# Substitutions in a nanobody against a tRNA-binding domain

The target was the tRNA-binding domain of methionine--tRNA ligase from Chlorobium limicola.

Target sequence: DFLKVDLRVATVLGAEKVKKAGKLLKLQLKVGTEARQVLAGIAQFYSPEEMVGKQVVLVANLAERTIRGEISQGMILAVEGADGRLCVVEPVGDEINGQQIQ

Starting nanobody, numbered sequentially along its chain: DVQLVESGGGLVQAGGSLRLSCAASGFIIDEFILYWGRQAPGKGREWVSGIYGDDDIAAYASSVKGRFTISRDNAKNTLYLQMNNLKPEDTALYYCVKKKRKRRYHRRKHYRYKYWGQGTQVTVSS

Predicted starting complex, target first:
Amino acid sequence: DFLKVDLRVATVLGAEKVKKAGKLLKLQLKVGTEARQVLAGIAQFYSPEEMVGKQVVLVANLAERTIRGEISQGMILAVEGADGRLCVVEPVGDEINGQQIQ
Amino acid sequence: DVQLVESGGGLVQAGGSLRLSCAASGFIIDEFILYWGRQAPGKGREWVSGIYGDDDIAAYASSVKGRFTISRDNAKNTLYLQMNNLKPEDTALYYCVKKKRKRRYHRRKHYRYKYWGQGTQVTVSS
Repeated sequence: DFLKVDLRVATVLGAEKVKKAGKLLKLQLKVGTEARQVLAGIAQFYSPEEMVGKQVVLVANLAERTIRGEISQGMILAVEGADGRLCVVEPVGDEINGQQIQ
Repeated sequence: DVQLVESGGGLVQAGGSLRLSCAASGFIIDEFILYWGRQAPGKGREWVSGIYGDDDIAAYASSVKGRFTISRDNAKNTLYLQMNNLKPEDTALYYCVKKKRKRRYHRRKHYRYKYWGQGTQVTVSS
């Protein structure tokens, strides 16, 4: 069952805040040779500028959703700390893009 | 040493076009994430467009999508931004940024060096 969840390393190419949705960032992700837009509720903890260039873990096989008028093509993984802060999950090691996590 | 030099800015009427250049030295541009940012007077910095790696995947801020095109010329080690249908709200200092990731400590990731030039001014009159 775990093998049915498609976890991929993606690289953030761009990020911006979503108007009138102060908790959301709109992320433009590179996943292998494709691009995806993903919305993530991390704006209180991450600026758009600091997200550009990060590698993140994408759940790649989720159905598209529309959130506040924007299309989201997956979700990125984050860990919630005891104080409610979110920390984006990042790979450790060599830069890789599009690789499946197993 | 790493250096980024922006050029091509100027004064242009609304609806006009400009092409910005970012000449890079001290590194090979296709190995990094490069992006254009801008800063309007009295405003914070804003990501505009980025390009990754050797397969030319590009992304754009919603305010410029369809009007701006990012590209690079690896032989000239230069990043470009073609800006069409310019609007007064595009008035800003435009700068290019090289992102370098370090993976030794998570704390050092927060303080990793960004390299950016002094920028080139774009002024769009109405």

All structures were predicted, and every binding outcome was computed from them rather than measured.

## CDR1 and CDR2 around target Leu13 and Lys30

The first candidate combined Y52W and I57H in CDR2 with R101K in CDR3, and it was predicted to bind worse than its parent, the starting design. Trp52 kept the tyrosine's contacts with target Thr11, Leu13 and Lys30 and added Asn97, while His57 extended to target Ala35. Arg101 had rested against target Gly53 and Gln55 and formed a salt bridge with target Glu95, but Lys101 found no lasting partner. That loss may have outweighed the added packing, although the substitutions were not separated.

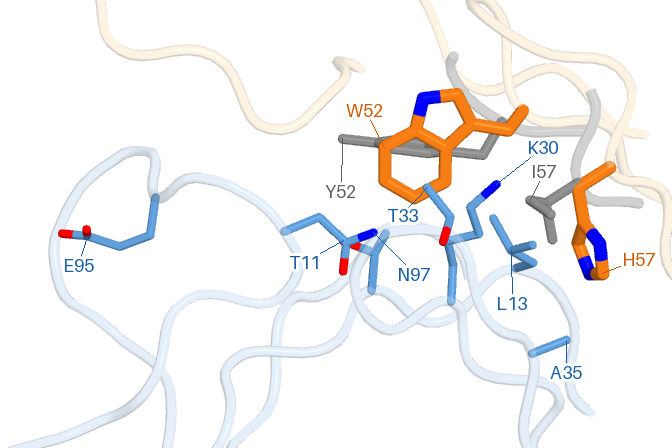
Y52W and I57H near target Thr11, Leu13, Lys30, Ala35 and Asn97, with old side chains in gray, new ones in orange and target residues in blue. Throughout, dashed lines are the polar contacts of just the one model drawn; a bond that most other predictions lack is treated as absent in the text.

Y35G in CDR1 with R103Y in CDR3 gave a predicted loss. Tyr35 had covered target Val52, which glycine, having no side chain, could not do. Binder position 103 only grazed the target before and after, and framework Ser62 lost a hydrogen bond to target Glu16. Uncovering the hydrophobic valine was a plausible cost.

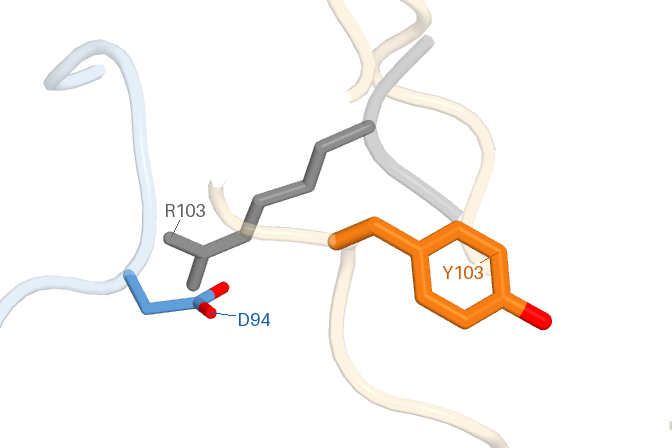
R103Y near target Asp94, with the old binder superimposed on the new pose.

The predicted effect of I33L with I57V was positive, and this candidate became the parent. In CDR1, Ile33 had touched target Thr11 and Gly53, whereas Leu33 lay against target Leu13. The smaller Val57 left that leucine, kept target Lys30 and picked up target Thr33 and Ala35. The two aliphatic side chains may have shared the surface more comfortably this way, but neither could be credited alone.

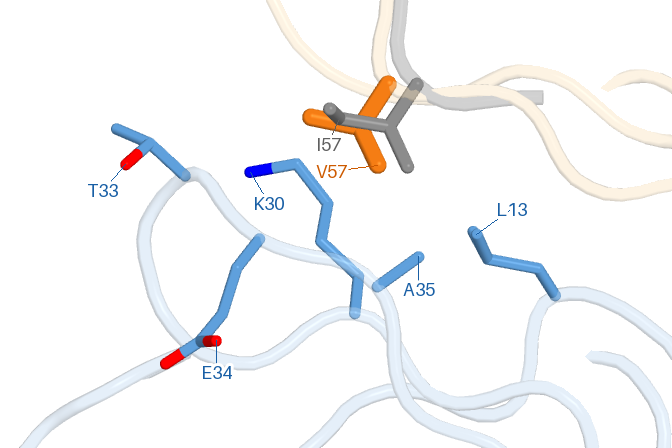
I57V beside target Leu13, Lys30, Thr33 and Ala35.

Y35R with V57L produced a large predicted loss. Arg35 still reached target Val52, and Leu57 met target Leu13, Lys30, Glu34 and Ala35. However, binder Lys99 lost its packing against target Val52 and its hydrogen bond to the target Glu49 backbone, and Ser62 lost its bond to target Lys26. A new positive charge beside the valine may have disturbed Lys99, or the larger leucine may have shifted the fit.

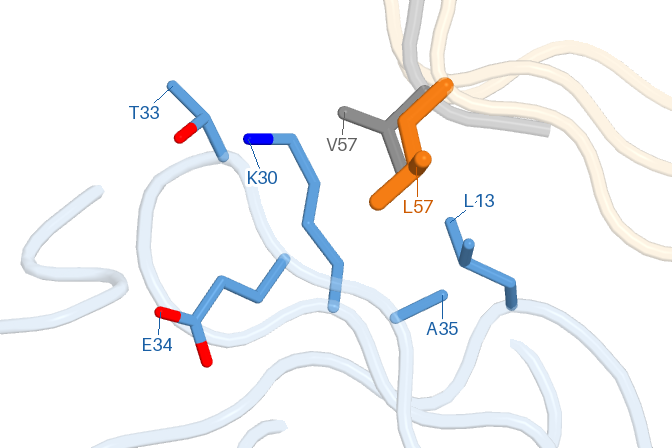
V57L beside target Leu13, Lys30, Glu34 and Ala35.

A candidate carrying L33Y, Y52D and R101K was predicted to bind worse. Tyr33 added a hydrogen bond to the backbone of target Leu13. Asp52 formed a salt bridge with target Lys30 but gave up the ring's packing against target Thr11 and Leu13. The salt bridges from binder position 101 to target Glu95 and from framework Arg45 to target Glu49 also disappeared. The new polar contacts apparently did not repay these losses.

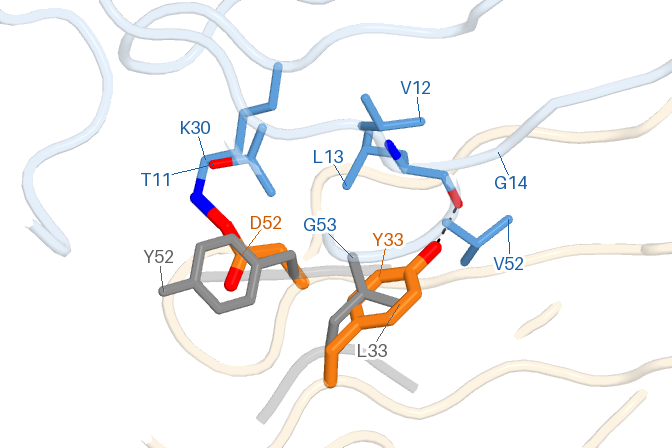
L33Y and Y52D among target Thr11, Leu13, Lys30, Val52 and Gly53.

L33F with D55E left predicted binding about the same, so the parent stayed. Phe33 spread from target Leu13 onto Val52 and Gly53, and Glu55 preserved the aspartate's salt bridge with target Lys30. Binder Trp47 gained contact with target Val52, while Lys99 lost its packing there and its bond to the target Glu49 backbone. These shifts may have cancelled out.

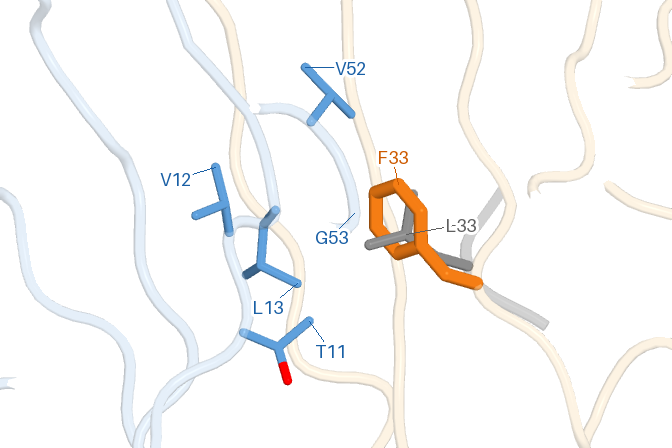
L33F beside target Leu13, Val52 and Gly53.

Together, L33I, G53R and V57I had a roughly neutral predicted effect and were not kept. Ile33 returned to target Thr11 and Gly53, Ile57 touched only target Lys30, and binder Arg53 merely brushed target Glu95. Binder Arg45 and Lys114 both lost salt bridges to target Glu49. The contacts did not explain why undoing the earlier favorable pair cost nothing evident here.

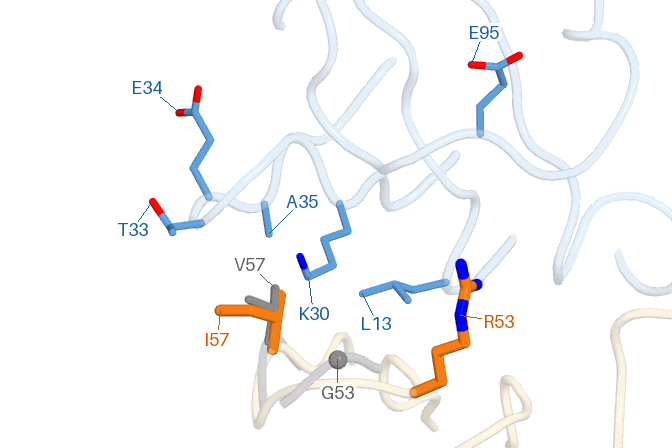
V57I and G53R with target Lys30, Thr33, Ala35 and Glu95.

## CDR3 along target Glu49 to Gln55 and the Val92 loop

K99I with K114R brought a predicted gain, and both substitutions entered the parent. Lys99 had hydrogen-bonded to the backbone of target Glu49 and Val52. Arg114 took over those bonds, in place of the salt bridge from Lys114 to target Glu49, while Ile99 settled against target Val52 and Gly53. Binder Arg112 also gained packing against target Gly53 and Lys54. The pair probably divided the work well, since isoleucine suits a nonpolar surface and a guanidinium group can donate hydrogen bonds to several backbone carbonyls at once.

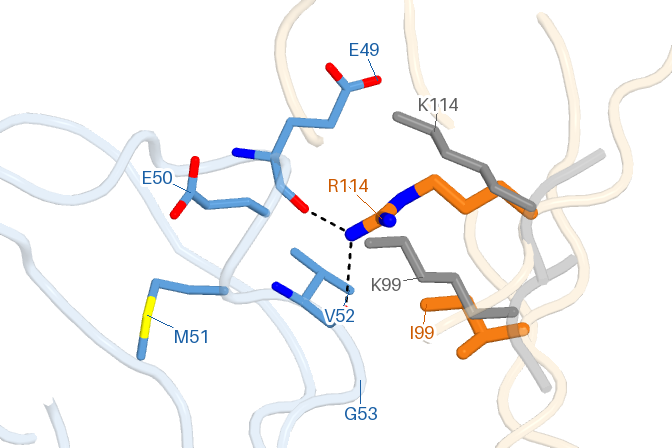
K99I and K114R beside target Glu49, Val52 and Gly53.

F32Y with H110Y made essentially no predicted difference and was set aside. Neither ring at binder position 32 engaged the target consistently. Tyr110 exchanged the histidine's contact with target Val92 for target Gly93 and Asp94, including a hydrogen bond to the latter's backbone, which seemed an even trade.

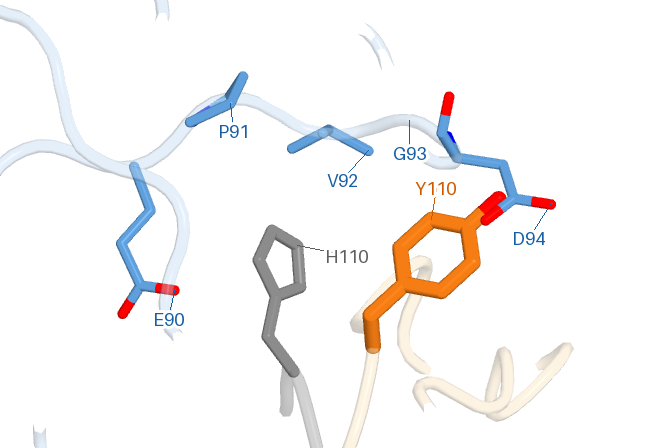
H110Y beside target Val92, Gly93 and Asp94.

The candidate with R101T, H110V and R112K was predicted to bind about as well as the parent, which was retained. Thr101 lacked the arginine's hydrogen bond to target Gln55, and Val110 let go of target Val92. Lys112 kept a bond to the target Glu50 backbone but packed less, and its charge remained close to the like charge of target Lys54. New contacts from binder Arg103 to target Gly93 may have compensated, or the lost contacts may have mattered little.

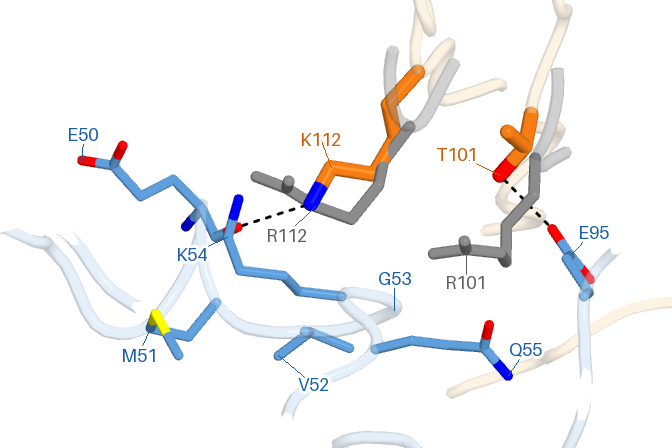
R112K and R101T with target Glu50, Lys54, Gln55 and Glu95.

## The surface around target Thr11, Leu13 and Val52, and its rim

Y35F with A59M was predicted to bind far worse. Phe35 still covered target Val52, and Met59 kept the alanine's contacts with target Leu13 and Gln28 while adding target Ala35. Only the contact between binder Val57 and target Thr33 vanished, too little to explain the result. Methionine may have crowded a site suited to alanine, or the tyrosine hydroxyl may have had a role that the contacts did not reveal.

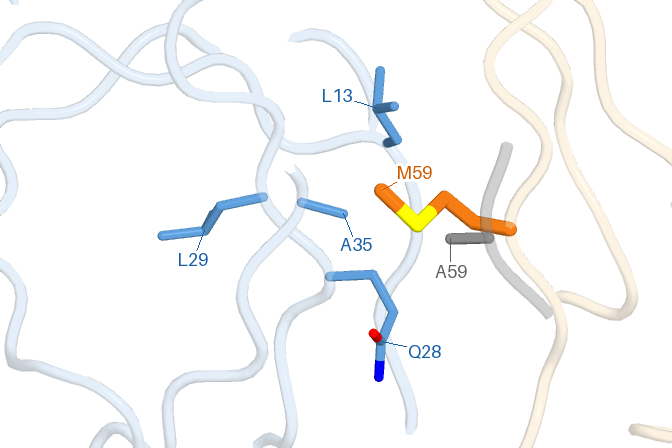
A59M beside target Leu13, Gln28 and Ala35.

G53L, K100D and H110Y together yielded a predicted gain and were carried forward. Neither Leu53 nor Asp100 of the binder held a stable target contact, and Tyr110 lay against target Val92 as histidine had. The differences appeared elsewhere: binder Phe32 now met target Thr11 and Gly53, and Ser62 regained its hydrogen bond to target Lys26, although Arg112 lost some packing. The benefit was therefore plausibly indirect, through loop shape or a less positive CDR3, and could not be assigned to one substitution.

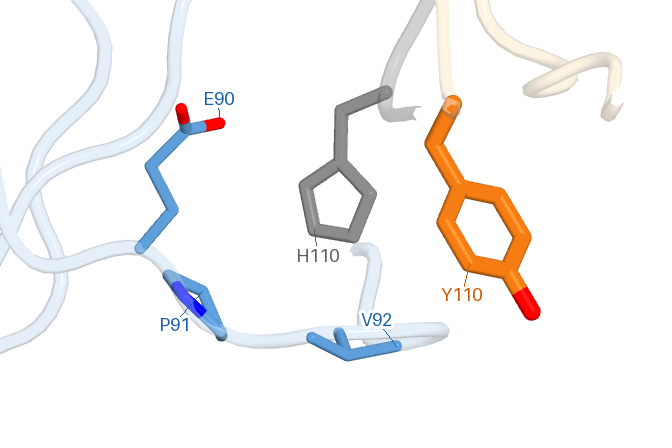
H110Y beside target Glu90, Pro91 and Val92.

For Y52I, R101Y and Y110V, the predicted effect was negative. Ile52 touched the same target residues as the tyrosine, Tyr101 bonded to the backbone of target Gly53, and Val110 lost target Val92. Meanwhile, binder Arg112 exchanged its own bond to target Gly53 for packing, and Phe32 came away from target Thr11 and Gly53. Rearrangement around that glycine, or the removal of rings at binder positions 52 and 110, could have been responsible.

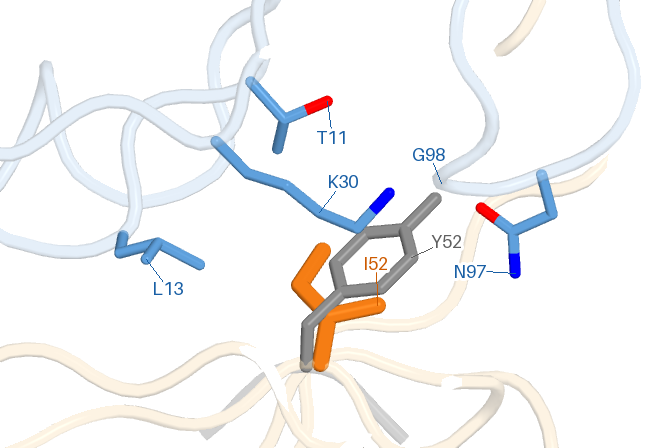
Y52I beside target Thr11, Leu13 and Lys30.

Pairing G50L with Y110V led to a predicted loss. Leu50 pressed against target Leu13, which the glycine had scarcely reached, and Val110 traded target Val92 for a backbone hydrogen bond with target Lys54. In CDR1, Leu33 lost target Leu13 and Phe32 lost target Thr11 and Gly53. The added bulk at binder position 50 may have displaced CDR1, although Y110V had also accompanied the loss of the Phe32 contacts in the previous candidate.

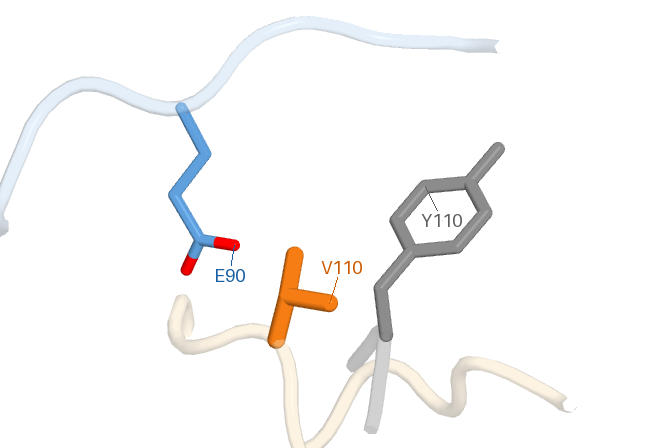
Y110V with target Glu90, with the old binder overlaid on the new pose.

Combining L33I, Y52K and D55E caused a large predicted loss. Ile33 and Lys52 both left target Leu13, Lys52 also left target Thr11, and binder Phe32 again disengaged. Glu55 maintained the salt bridge with target Lys30. Because L33I and D55E had each appeared in neutral candidates, Y52K was the likeliest cause: it removed a broad ring and set a positive charge next to the target's lysine.

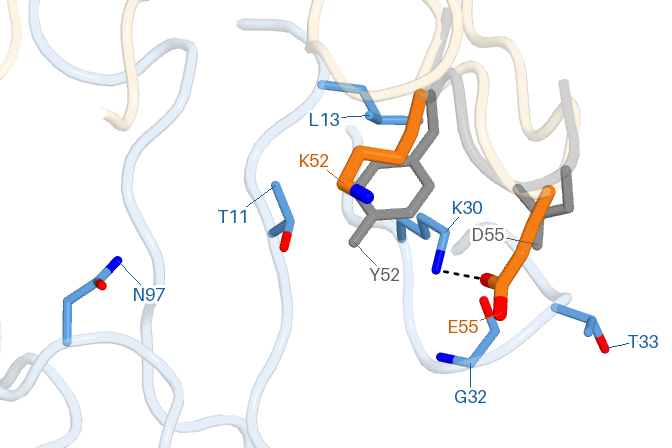
Y52K and D55E near target Thr11, Leu13 and Lys30.

With L33M and Y52H, predicted binding was about unchanged, and the parent was kept. Met33 preserved the contact with target Leu13. His52 lost that leucine but stayed against target Thr11 and Lys30 and added a hydrogen bond to target Glu95. A smaller, polar ring thus seemed an adequate substitute for tyrosine in this pairing.

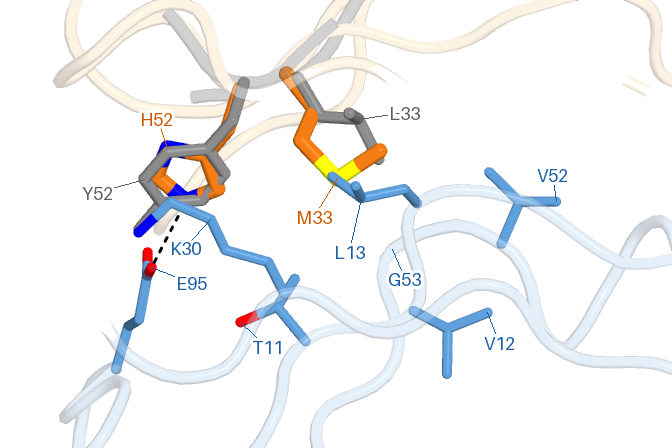
Y52H and L33M among target Thr11, Leu13, Lys30 and Glu95.

## The whole interface

The best design carried I33L, G53L, I57V, K99I, K100D, H110Y and K114R. It was predicted to bind far better than the starting nanobody, and its interface was modelled with confidence.

Final sequence: DVQLVESGGGLVQAGGSLRLSCAASGFIIDEFLLYWGRQAPGKGREWVSGIYLDDDVAAYASSVKGRFTISRDNAKNTLYLQMNNLKPEDTALYYCVKIDRKRRYHRRKYYRYRYWGQGTQVTVSS

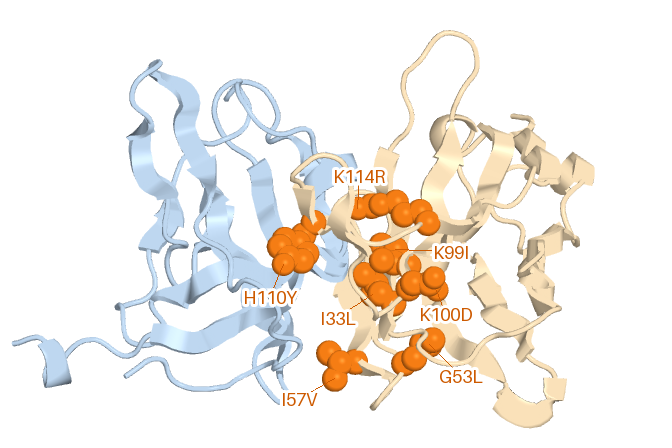
The final complex, with the target in pale blue, the binder in pale orange and side chains that differ from the start as orange spheres.

The predictions favored nonpolar cover for target Thr11, Leu13 and Val52, supplied by binder Phe32, Leu33, Tyr35, Trp47, Tyr52 and Ile99. Binder position 33 tolerated several hydrophobic side chains, while position 52 fared best with tyrosine or histidine. Around this core, the favored design placed an acidic residue at position 55 and a compact valine at 57 against target Lys30, Ser62 by target Glu16 and Lys26, and Arg114, introduced with Ile99, at the backbone of target Glu49 and Val52. Binder positions 101, 110 and 112 gave mixed results and showed no firm requirement.

The predictions disfavored candidates that replaced Tyr35, put a charge at binder position 52, or enlarged binder Gly50 or Ala59, though each of these changes came with others. Extra contacts alone were a poor guide, as several candidates gained them at the substituted site while losing established ones nearby.